# Edits to a minibinder against 2-hydroxy-6-ketonona-2,4-dienedioic acid hydrolase

The target was 2-hydroxy-6-ketonona-2,4-dienedioic acid hydrolase from Enterobacteriaceae.

Target sequence: MSYQPQTEAATSRFLNVEEAGKTLRIHFNDCGQGDETVVLLHGSGPGATGWANFSRNIDPLVEAGYRVILLDCPGWGKSDSIVNSGSRSDLNARILKSVVDQLDIAKIHLLGNSMGGHSSVRCTGNSGHYHLFFF

Starting binder sequence: MRVDIMYISRSKEVSPIAEKILEILREVAGGRSFNDLTEEDLKRVVEKLKKIPNVSVRVMRRNGQLIIRIEYYDENGDEVLFIIIADDDN

Co-folded model of the target and the binder:
């Protein structure tokens, strides 16, 4: 049976996330149905979204048996914005944690934007975590 | 070609086999960026990868991408997935 490519429209999802006393509508793309999940986090550039940054990476991972989640961080893509007086990275981590908890995902591999040379992305929490290297 | 590399492992450290794969890529690149590799260069990479013992190498084409999927078990017996994705630059 031939693999069928994932599409942006078919994988588009929303969840409500509570942050700083506000309810944020958070967008993500949820691709594939594997028992192990890879989460891809886009960079901060203009027009960045999970799909725009990582659409090339989706099908190889899904075909390998992974579920792939592309998060639009708050303030990007189709996700709500919030005024944030603290660290952007900490905000993004809290939002991601809420999303994966609501999806009942116990373990994730986390990948951020690539940087020159070797890069690693780590996620910690009550769930297990894995290392995903982007070279 | 535009080249991305993904490596998924349960280990905090890069496995010796993953280091060998990267060494093969660097050898074929000969000081060039991985994004300067041609399809012929990547065929040479695949030929060298197939000589690594106990490593599964699959080459696929999907959506205009050349995909080299490399799977093996690390020293702890955990499955590792190493994927090279290459698209035309143009």
């Amino acid at each position: 049976m031939s693999y069928q490519p994932q599409t942006e429209a078919a994988t588009s999802r929303f969840l409500n996330v509570e942050e700083a006393g506000k309810t944020l509508r958070i967008h993500f793309n949820d691709c594939g149905q594997g028992d192990e999940t890879v989460v891809l986090l886009h960079g901060s550039g203009p027009g960045a979204t999970g799909w725009a940054n990582f659409s090339r990476n989706i099908d190889p991972l899904v075909e390998a048996g992974y579920r792939v989640i592309l998060l639009d961080c708050p303030g990007w893509g189709k996700s709500d914005s919030i005024v944030n007086s603290g660290s952007r990275s900490d905000l993004n981590a809290r939002i991601l944690k809420s999303v994966v908890d609501q999806l009942d995902i116990a373990k994730i591999h986390l990948l951020g934007n690539s940087m020159g040379g070797h890069s690693s992305v780590r996620c910690t929490g009550n769930s297990g975590h894995y290392h995903l290297f982007f070279f | 070609m535009r080249v991305d590399i993904m490596y998924i492992s349960r280990s905090k450290e890069v496995s010796p086999i993953a280091e060998k794969i990267l060494e093969i890529l660097r050898e074929v690149a000969g000081g060039r960026s991985f994004n300067d590799l041609t399809e012929e260069d990547l065929k040479r990479v695949v030929e060298k990868l197939k000589k690594i013992p106990n490593v599964s190498v699959r080459v696929m084409r999907r959506n205009g991408q050349l995909i080299i999927r490399i799977e093996y078990y690390d020293e702890n017996g955990d499955e590792v997935l190493f994927i090279i994705i290459a698209d035309d630059d143009n």

Every structure and binding outcome below was computed, and none was measured.

## 1. L81V

Leu81 lay on the binder's fourth strand, and its contacts were unknown because the starting design could not be placed reliably on the target. With L81V, predicted binding was stronger, and the candidate became the incumbent. Val81 packed against target Tyr66. Valine favors strands and is shorter than leucine, which may have let this strand settle beside the aromatic ring.

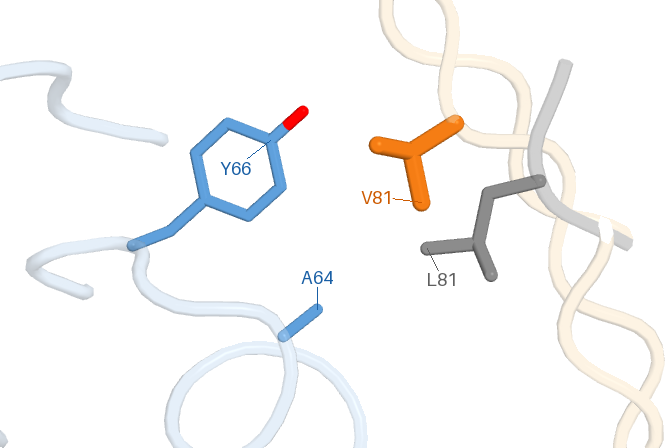
L81V beside target Ala64 and Tyr66, with the old side chain in gray, the new one in orange and target residues in blue. These views use one predicted model apiece and draw its polar contacts as dashes; the text follows the consensus of the predictions, so the two can differ.

## 2. I83F

I83F enlarged a residue on the same strand that rested on target Pro60. The candidate ranked lower and was dropped. Phe83 reached target Leu61 as well as Pro60, but binder Arg69, Val81 and Ile85 lost their links to the target's Glu63 backbone, Tyr66 and Asn57, respectively. The ring probably took up room that its neighbors needed.

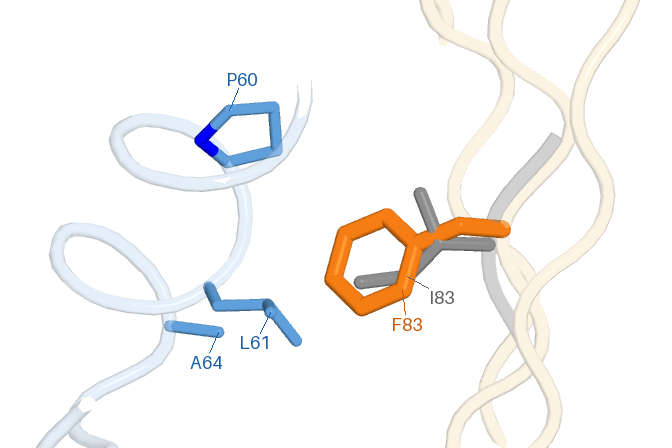
I83F with target Pro60, Leu61 and Ala64.

## 3. R26M and R69Q

Arg26, in the binder's first helix, had no consistent target contact. Arg69, on the third strand, hydrogen-bonded to the backbone of target Glu63 and lay against Ala64. Together, R26M and R69Q gave a far poorer predicted binder with no dependable pose, and both were discarded. Each removed a positive charge, but their effects could not be separated.

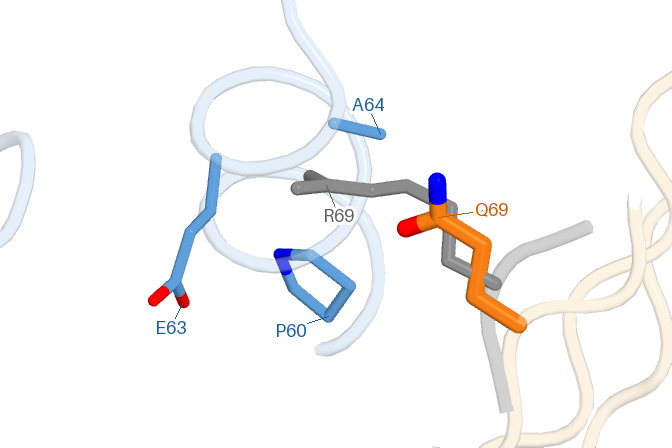
R69Q near target Pro60, Glu63 and Ala64.

## 4. I8W

Ile8, on the binder's first strand, nestled among target Leu61, Tyr66 and His109. After I8W the modelled interface deteriorated sharply, and the incumbent was retained. No reliable pose emerged, suggesting that a recess suited to isoleucine could not hold the much larger indole ring.

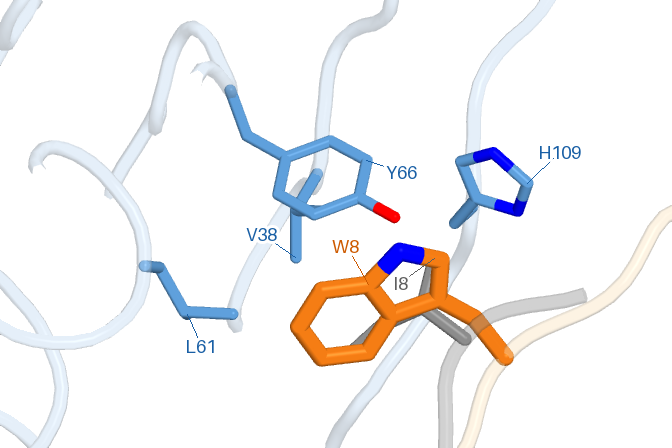
I8W laid onto the earlier design's pose, with target Val38, Leu61, Tyr66 and His109.

## 5. R69N

R69N alone shortened the binder side chain that reached the backbone of target Glu63 and covered Ala64. Predicted binding was weaker, so the edit was dropped. Asn69 only grazed Ala64, and the binder shifted, bringing its Lys12 against target His131. Asparagine was probably too short either to make the hydrogen bond or to pack well.

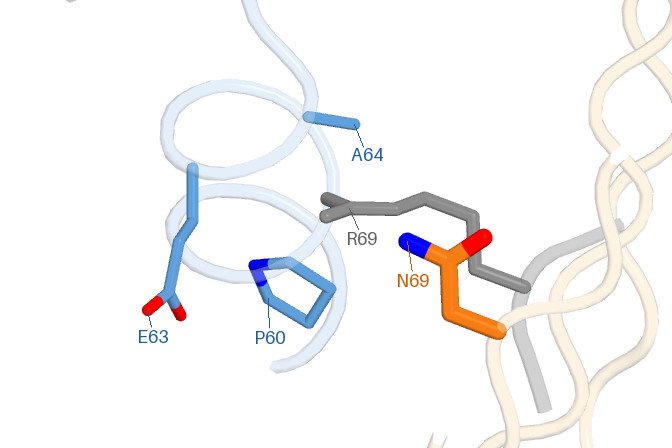
R69N alongside target Pro60, Glu63 and Ala64.

## 6. I83K

I83K put a charge where binder Ile83 met target Pro60. This candidate ranked far lower and was set aside. Its placement on the target was uncertain, plausibly because burying lysine's charge against a nonpolar surface is costly. Taken with I83F, the result pointed to a need for a medium-sized hydrophobic side chain.

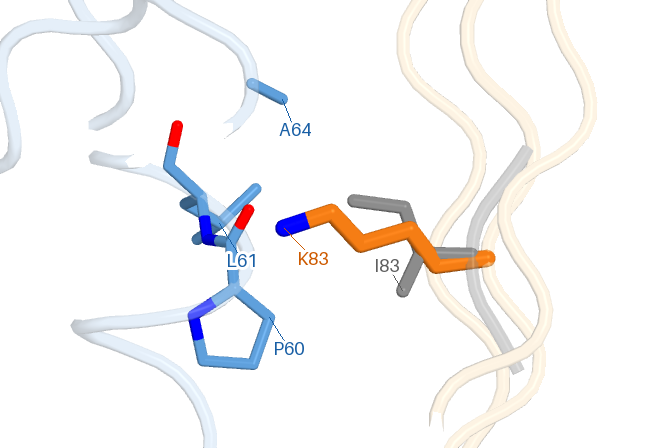
I83K laid onto the earlier design's pose, with target Pro60, Leu61 and Ala64.

## 7. R10P and M60Y

Arg10, in a binder loop, formed a salt bridge with target Glu36, while Met60 on the second strand brushed target Glu63. With R10P and M60Y the modelled interface improved, and both edits entered the incumbent.

Pro10 gave up the salt bridge and only skimmed target His129 and His131, whereas Tyr60 lay against Glu63 and hydrogen-bonded to it. In the shifted pose, binder Met6 met target Phe134, Arg62 met Tyr3, and Asn63 hydrogen-bonded to Asp59. Tyrosine's hydroxyl suits a carboxylate and proline may have stiffened the loop, but neither edit could be credited alone.

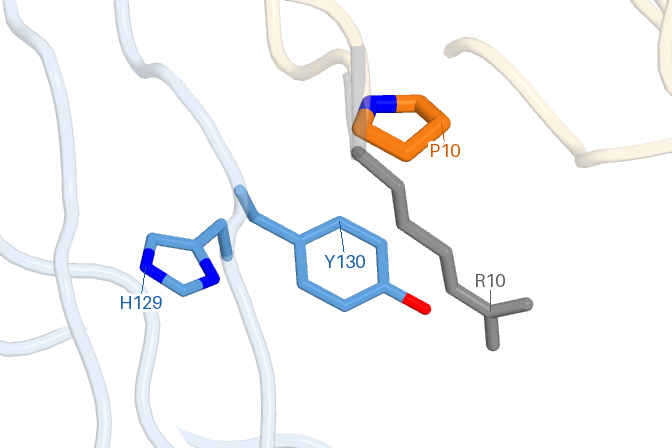
R10P near target His129 and Tyr130, with the old binder laid onto the new pose.

## 8. D87N

D87N neutralized a binder loop residue that formed a salt bridge with target Arg56. The result was a poorer predicted binder, and Asp87 stayed. Asn87 still touched Arg56 but without the ion pair, and binder Arg2 lost its backbone hydrogen bond to that residue. Since asparagine and aspartate are similar in shape, the charge was probably what mattered.

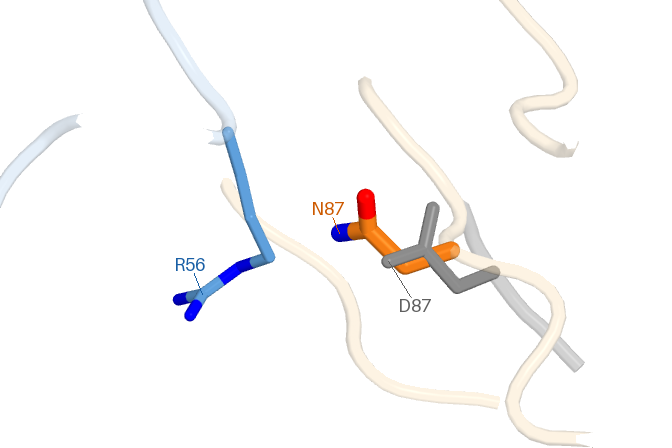
D87N beside target Arg56.

## 9. D4S and M6F

D4S and M6F both altered the binder's first strand. Asp4 paired with target Arg56, and Met6 packed against target Asn57, Leu61, Leu132 and Phe134. Predicted binding was much weaker, and neither edit was kept. The candidate had no well-defined pose. The lost charge, a rigid ring replacing a flexible chain, or both could have been responsible.

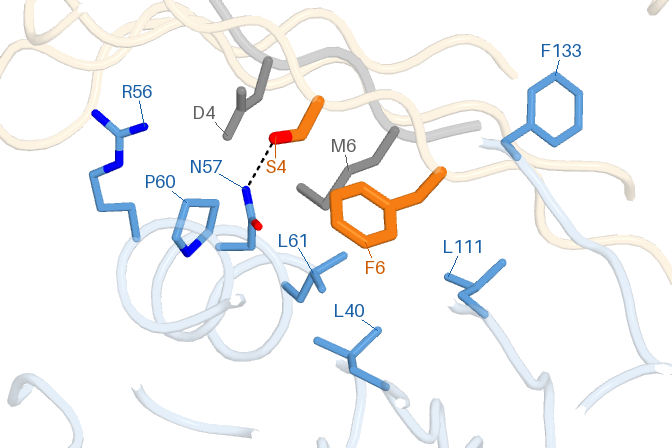
D4S and M6F among target Leu40, Arg56, Asn57, Pro60, Leu61, Leu111 and Phe133.

## 10. V14P and R69Q

V14P changed a binder loop residue in marginal contact with target Phe133, and R69Q again replaced the arginine that met the target's Glu63 backbone and Ala64. The candidate ranked about level with the incumbent, which stayed in place.

Pro14 packed on Phe133, and Gln69 kept the Ala64 contact without the hydrogen bond. Binder Arg58 gained a salt bridge to target Glu63, while Met6 left target Phe134 and Ile83 left Pro60. Gains and losses may have cancelled. Glutamine at position 69 was tolerable in this setting, which cast some suspicion on R26M in candidate 3.

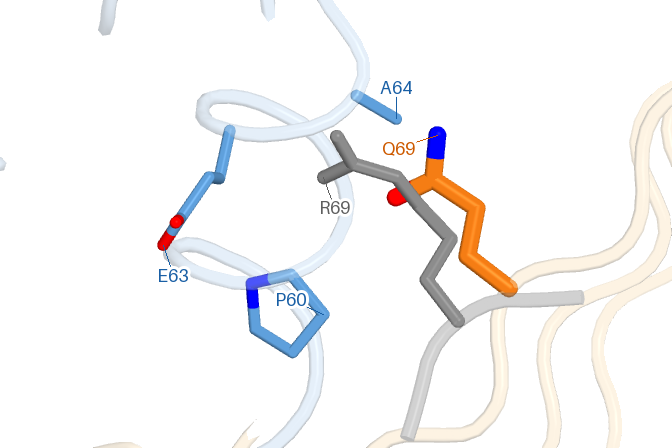
R69Q with target Pro60, Glu63 and Ala64.

## 11. Y60D

Binder Tyr60 both packed against target Glu63 and hydrogen-bonded to it. Y60D made the modelled interface deteriorate severely and was rejected. The binder could no longer be positioned with confidence. Aspartate removed the ring and set a negative charge near Glu63, making repulsion a likely cause.

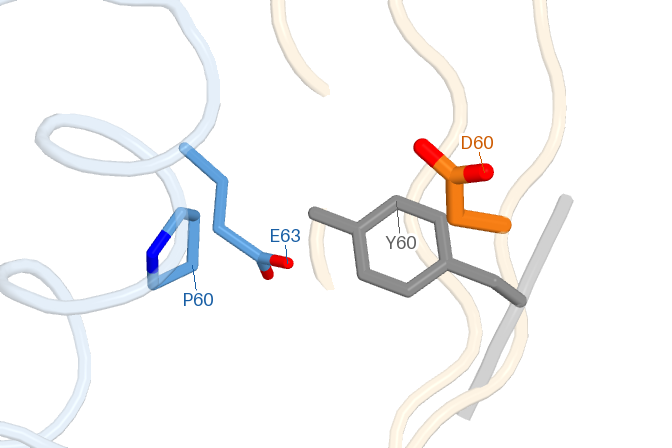
Y60D near target Pro60 and Glu63.

## 12. Q65P

Gln65, on the binder's third strand, hydrogen-bonded to the backbone of target Arg56. The Q65P candidate ranked far below the incumbent and was not kept. It yielded no trustworthy pose. Proline cannot donate a hydrogen bond and restricts the backbone, so it may have distorted the strand as well as removing the contact.

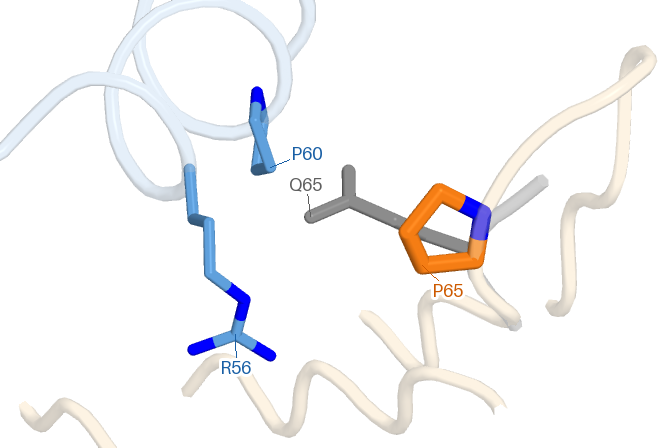
Q65P laid onto the earlier design's pose, with target Arg56 and Pro60.

## 13. M1G

M1G removed the side chain of the binder's first residue, which had no lasting contact with the target. Predicted binding was stronger, and the edit was carried forward. Gly1 made no consistent contact either, but the pose moved. Binder Ile83 gained target Leu61, while Ile5 lost Phe135, Met6 lost Phe134, and Gln65 lost its bond to the Arg56 backbone. These contacts did not explain the gain.

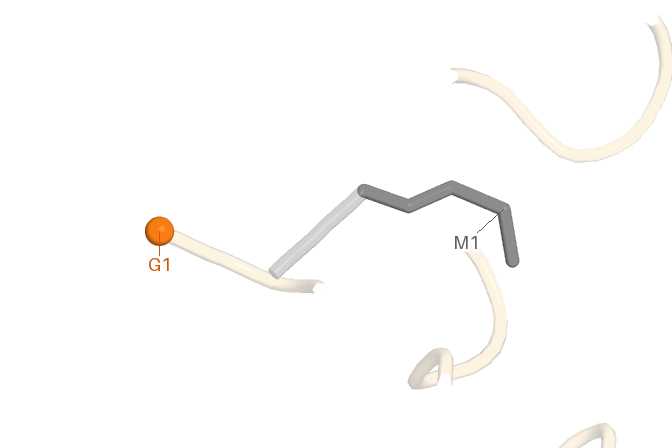
M1G with the old binder laid onto the new pose and no target residue close enough to be drawn.

## 14. R26E and N54G

In the incumbent, the binder's helical Arg26 now lay against target His118, while its loop residue Asn54 had no regular partner on the target. R26E with N54G produced a much poorer predicted binder, and both were dropped. No convincing pose was found. Both candidates lacking Arg26 had fared badly, hinting that it mattered, although each carried another edit and glycine could have loosened the loop here.

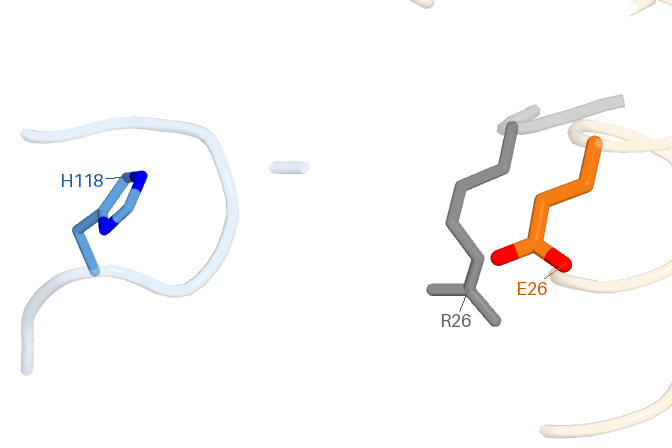
R26E beside target His118.

## 15. Q65E and E79R

Binder Gln65 by now made only glancing contact with target Arg56, and Glu79 on the fourth strand had no persistent target contact. The modelled interface improved with Q65E and E79R, and this candidate became the incumbent.

Glu65 formed a salt bridge with Arg56, and Arg79 hydrogen-bonded to the backbone of target Ala64. As the pose shifted, binder Arg62 came against target Asp59 and Asn63 lost its bond to it. An acid complements Arg56, and arginine has the reach to find a backbone carbonyl, so either edit or both may have helped.

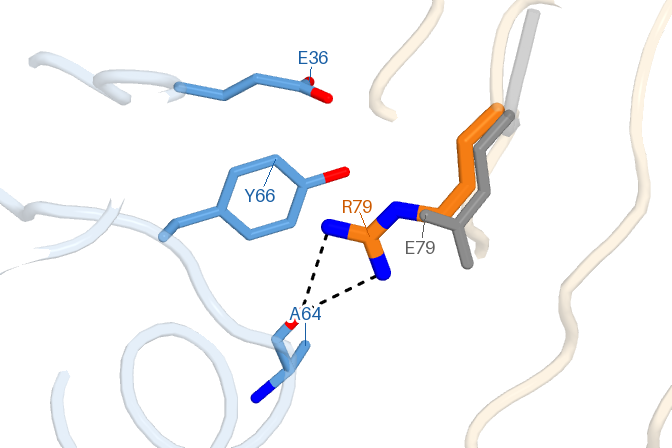
E79R with target Glu36, Ala64 and Tyr66.

## 16. E13V and I85A

E13V altered a binder loop residue that just reached target His131, and I85A trimmed a fourth-strand residue lying across target Arg56, Asn57 and Pro60. Predicted binding was weaker, leaving the incumbent unchanged.

Val13 remained peripheral, and Ala85 exchanged its packing for a backbone hydrogen bond to Arg56. The shifted pose linked binder Asp4 to target Arg56, Ile8 to Tyr130 and Asn63 to Asp59. The lost packing at position 85 was a plausible cause, though it was not isolated.

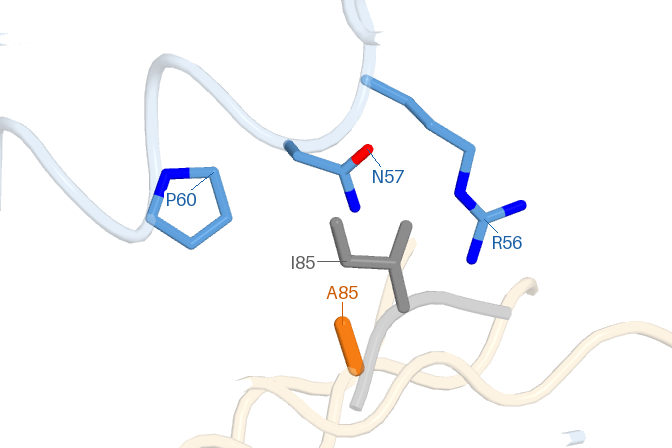
I85A near target Arg56, Asn57 and Pro60.

## 17. I85M

I85M placed a longer, unbranched side chain where binder Ile85 covered target Arg56, Asn57 and Pro60. The candidate ranked lower and was passed over. Met85 kept the same partners, but binder Asp87 lost its salt bridge to Arg56 while Asp4 gained one. Hydrophobicity alone seemed insufficient, and isoleucine's branched shape may have held this region better than methionine or alanine did.

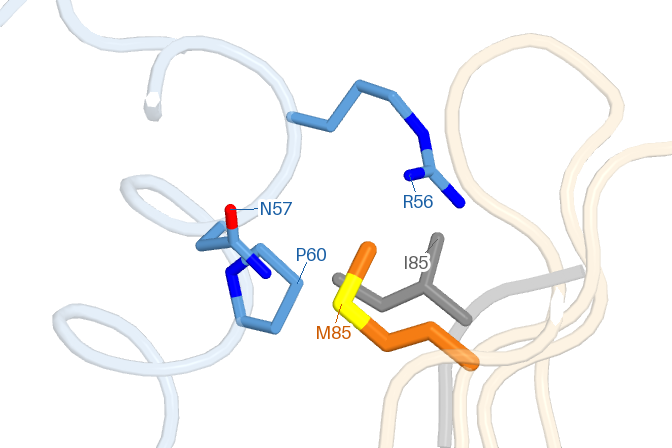
I85M against target Arg56, Asn57 and Pro60.

## 18. M6I

Binder Met6 packed against target Asn57, Leu61 and Leu111 in the incumbent. M6I gave a far poorer predicted binder and was discarded. Ile6 kept Asn57 and Leu61 but traded Leu111 for Phe133. The pose shifted and binder Ile8 lost target Leu61, although Arg2 and Asp4 gained polar links to target Arg56. The site probably needed methionine's slender, flexible reach, consistent with the result for the candidate carrying M6F.

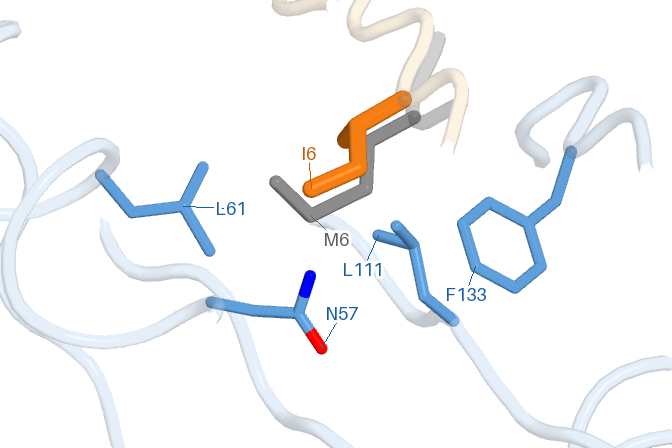
M6I among target Asn57, Leu61, Leu111 and Phe133.

## 19. R2L

Arg2, near the binder's N-terminus, lightly touched target Arg56. With R2L the modelled interface deteriorated, and the incumbent stood. Leu2 found no steady partner. Binder Val3 moved against Arg56, but Ile83 lost target Leu61 and Ile85 lost Asn57 and Pro60. The effect appeared indirect, arising from looser packing along the fourth strand.

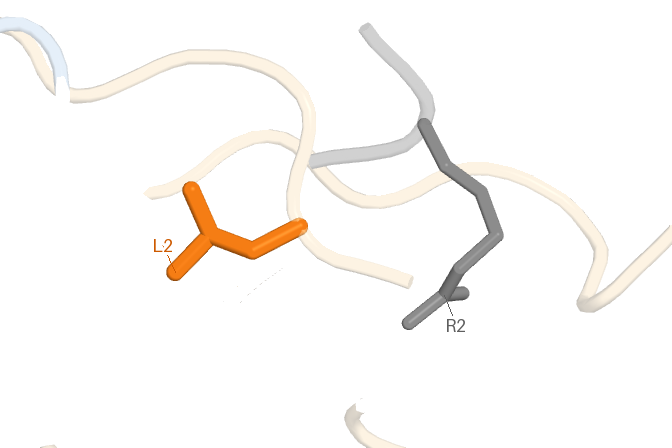
R2L with the old binder laid onto the new pose and no target residue close enough to be drawn.

## What the predictions favored

The best design was candidate 15, which carried M1G, R10P, M60Y, Q65E, E79R and L81V. It ranked far above the starting design and had a confidently predicted interface.

Final binder sequence: GRVDIMYISPSKEVSPIAEKILEILREVAGGRSFNDLTEEDLKRVVEKLKKIPNVSVRVYRRNGELIIRIEYYDENGDRVVFIIIADDDN

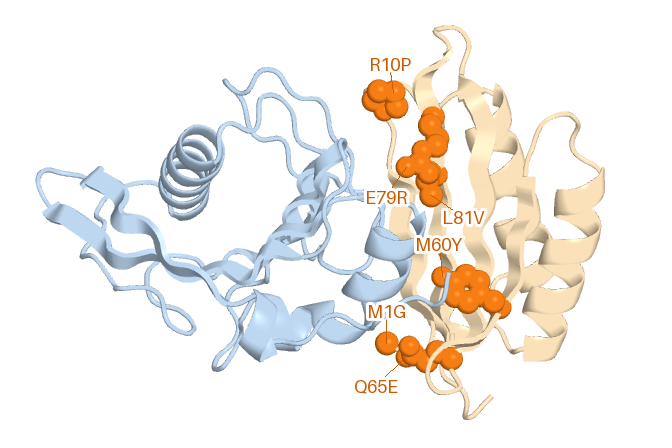
The final complex, with the target in pale blue, the binder in pale orange and side chains that differ from the start as orange spheres.

The predictions favored closely fitted hydrophobic side chains on the binder's strands. Flexible Met6 reached target Leu61 and Leu111, and Ile8 sat among Val38, Leu61, Tyr66 and His109. Branched Val81, Ile83 and Ile85 covered the target from Tyr66 through Leu61 and Pro60 to Asn57. At the edge, binder Tyr7 and Val14 met target Phe133, and Leu22 and Phe34 met Phe135, although these contacts were not tested in isolation.

Around this core, the predictions favored complementary polar groups. Target Arg56 drew acids at binder positions 65 and 87. Target Glu63 paired with binder Tyr60 and Arg62, while long hydrogen-bond donors at binder positions 69 and 79 reached the backbone of target Glu63 and Ala64.

The predictions argued against large rings at binder positions 8 and 83, lysine at 83, an acid at 60, proline at 65, and a short side chain at 69 or a neutral one at 87. They also disfavored replacing Met6 or Ile85, even with a similar hydrophobic residue, and swapping Arg2 for leucine. With less certainty, they favored leaving Arg26 in place.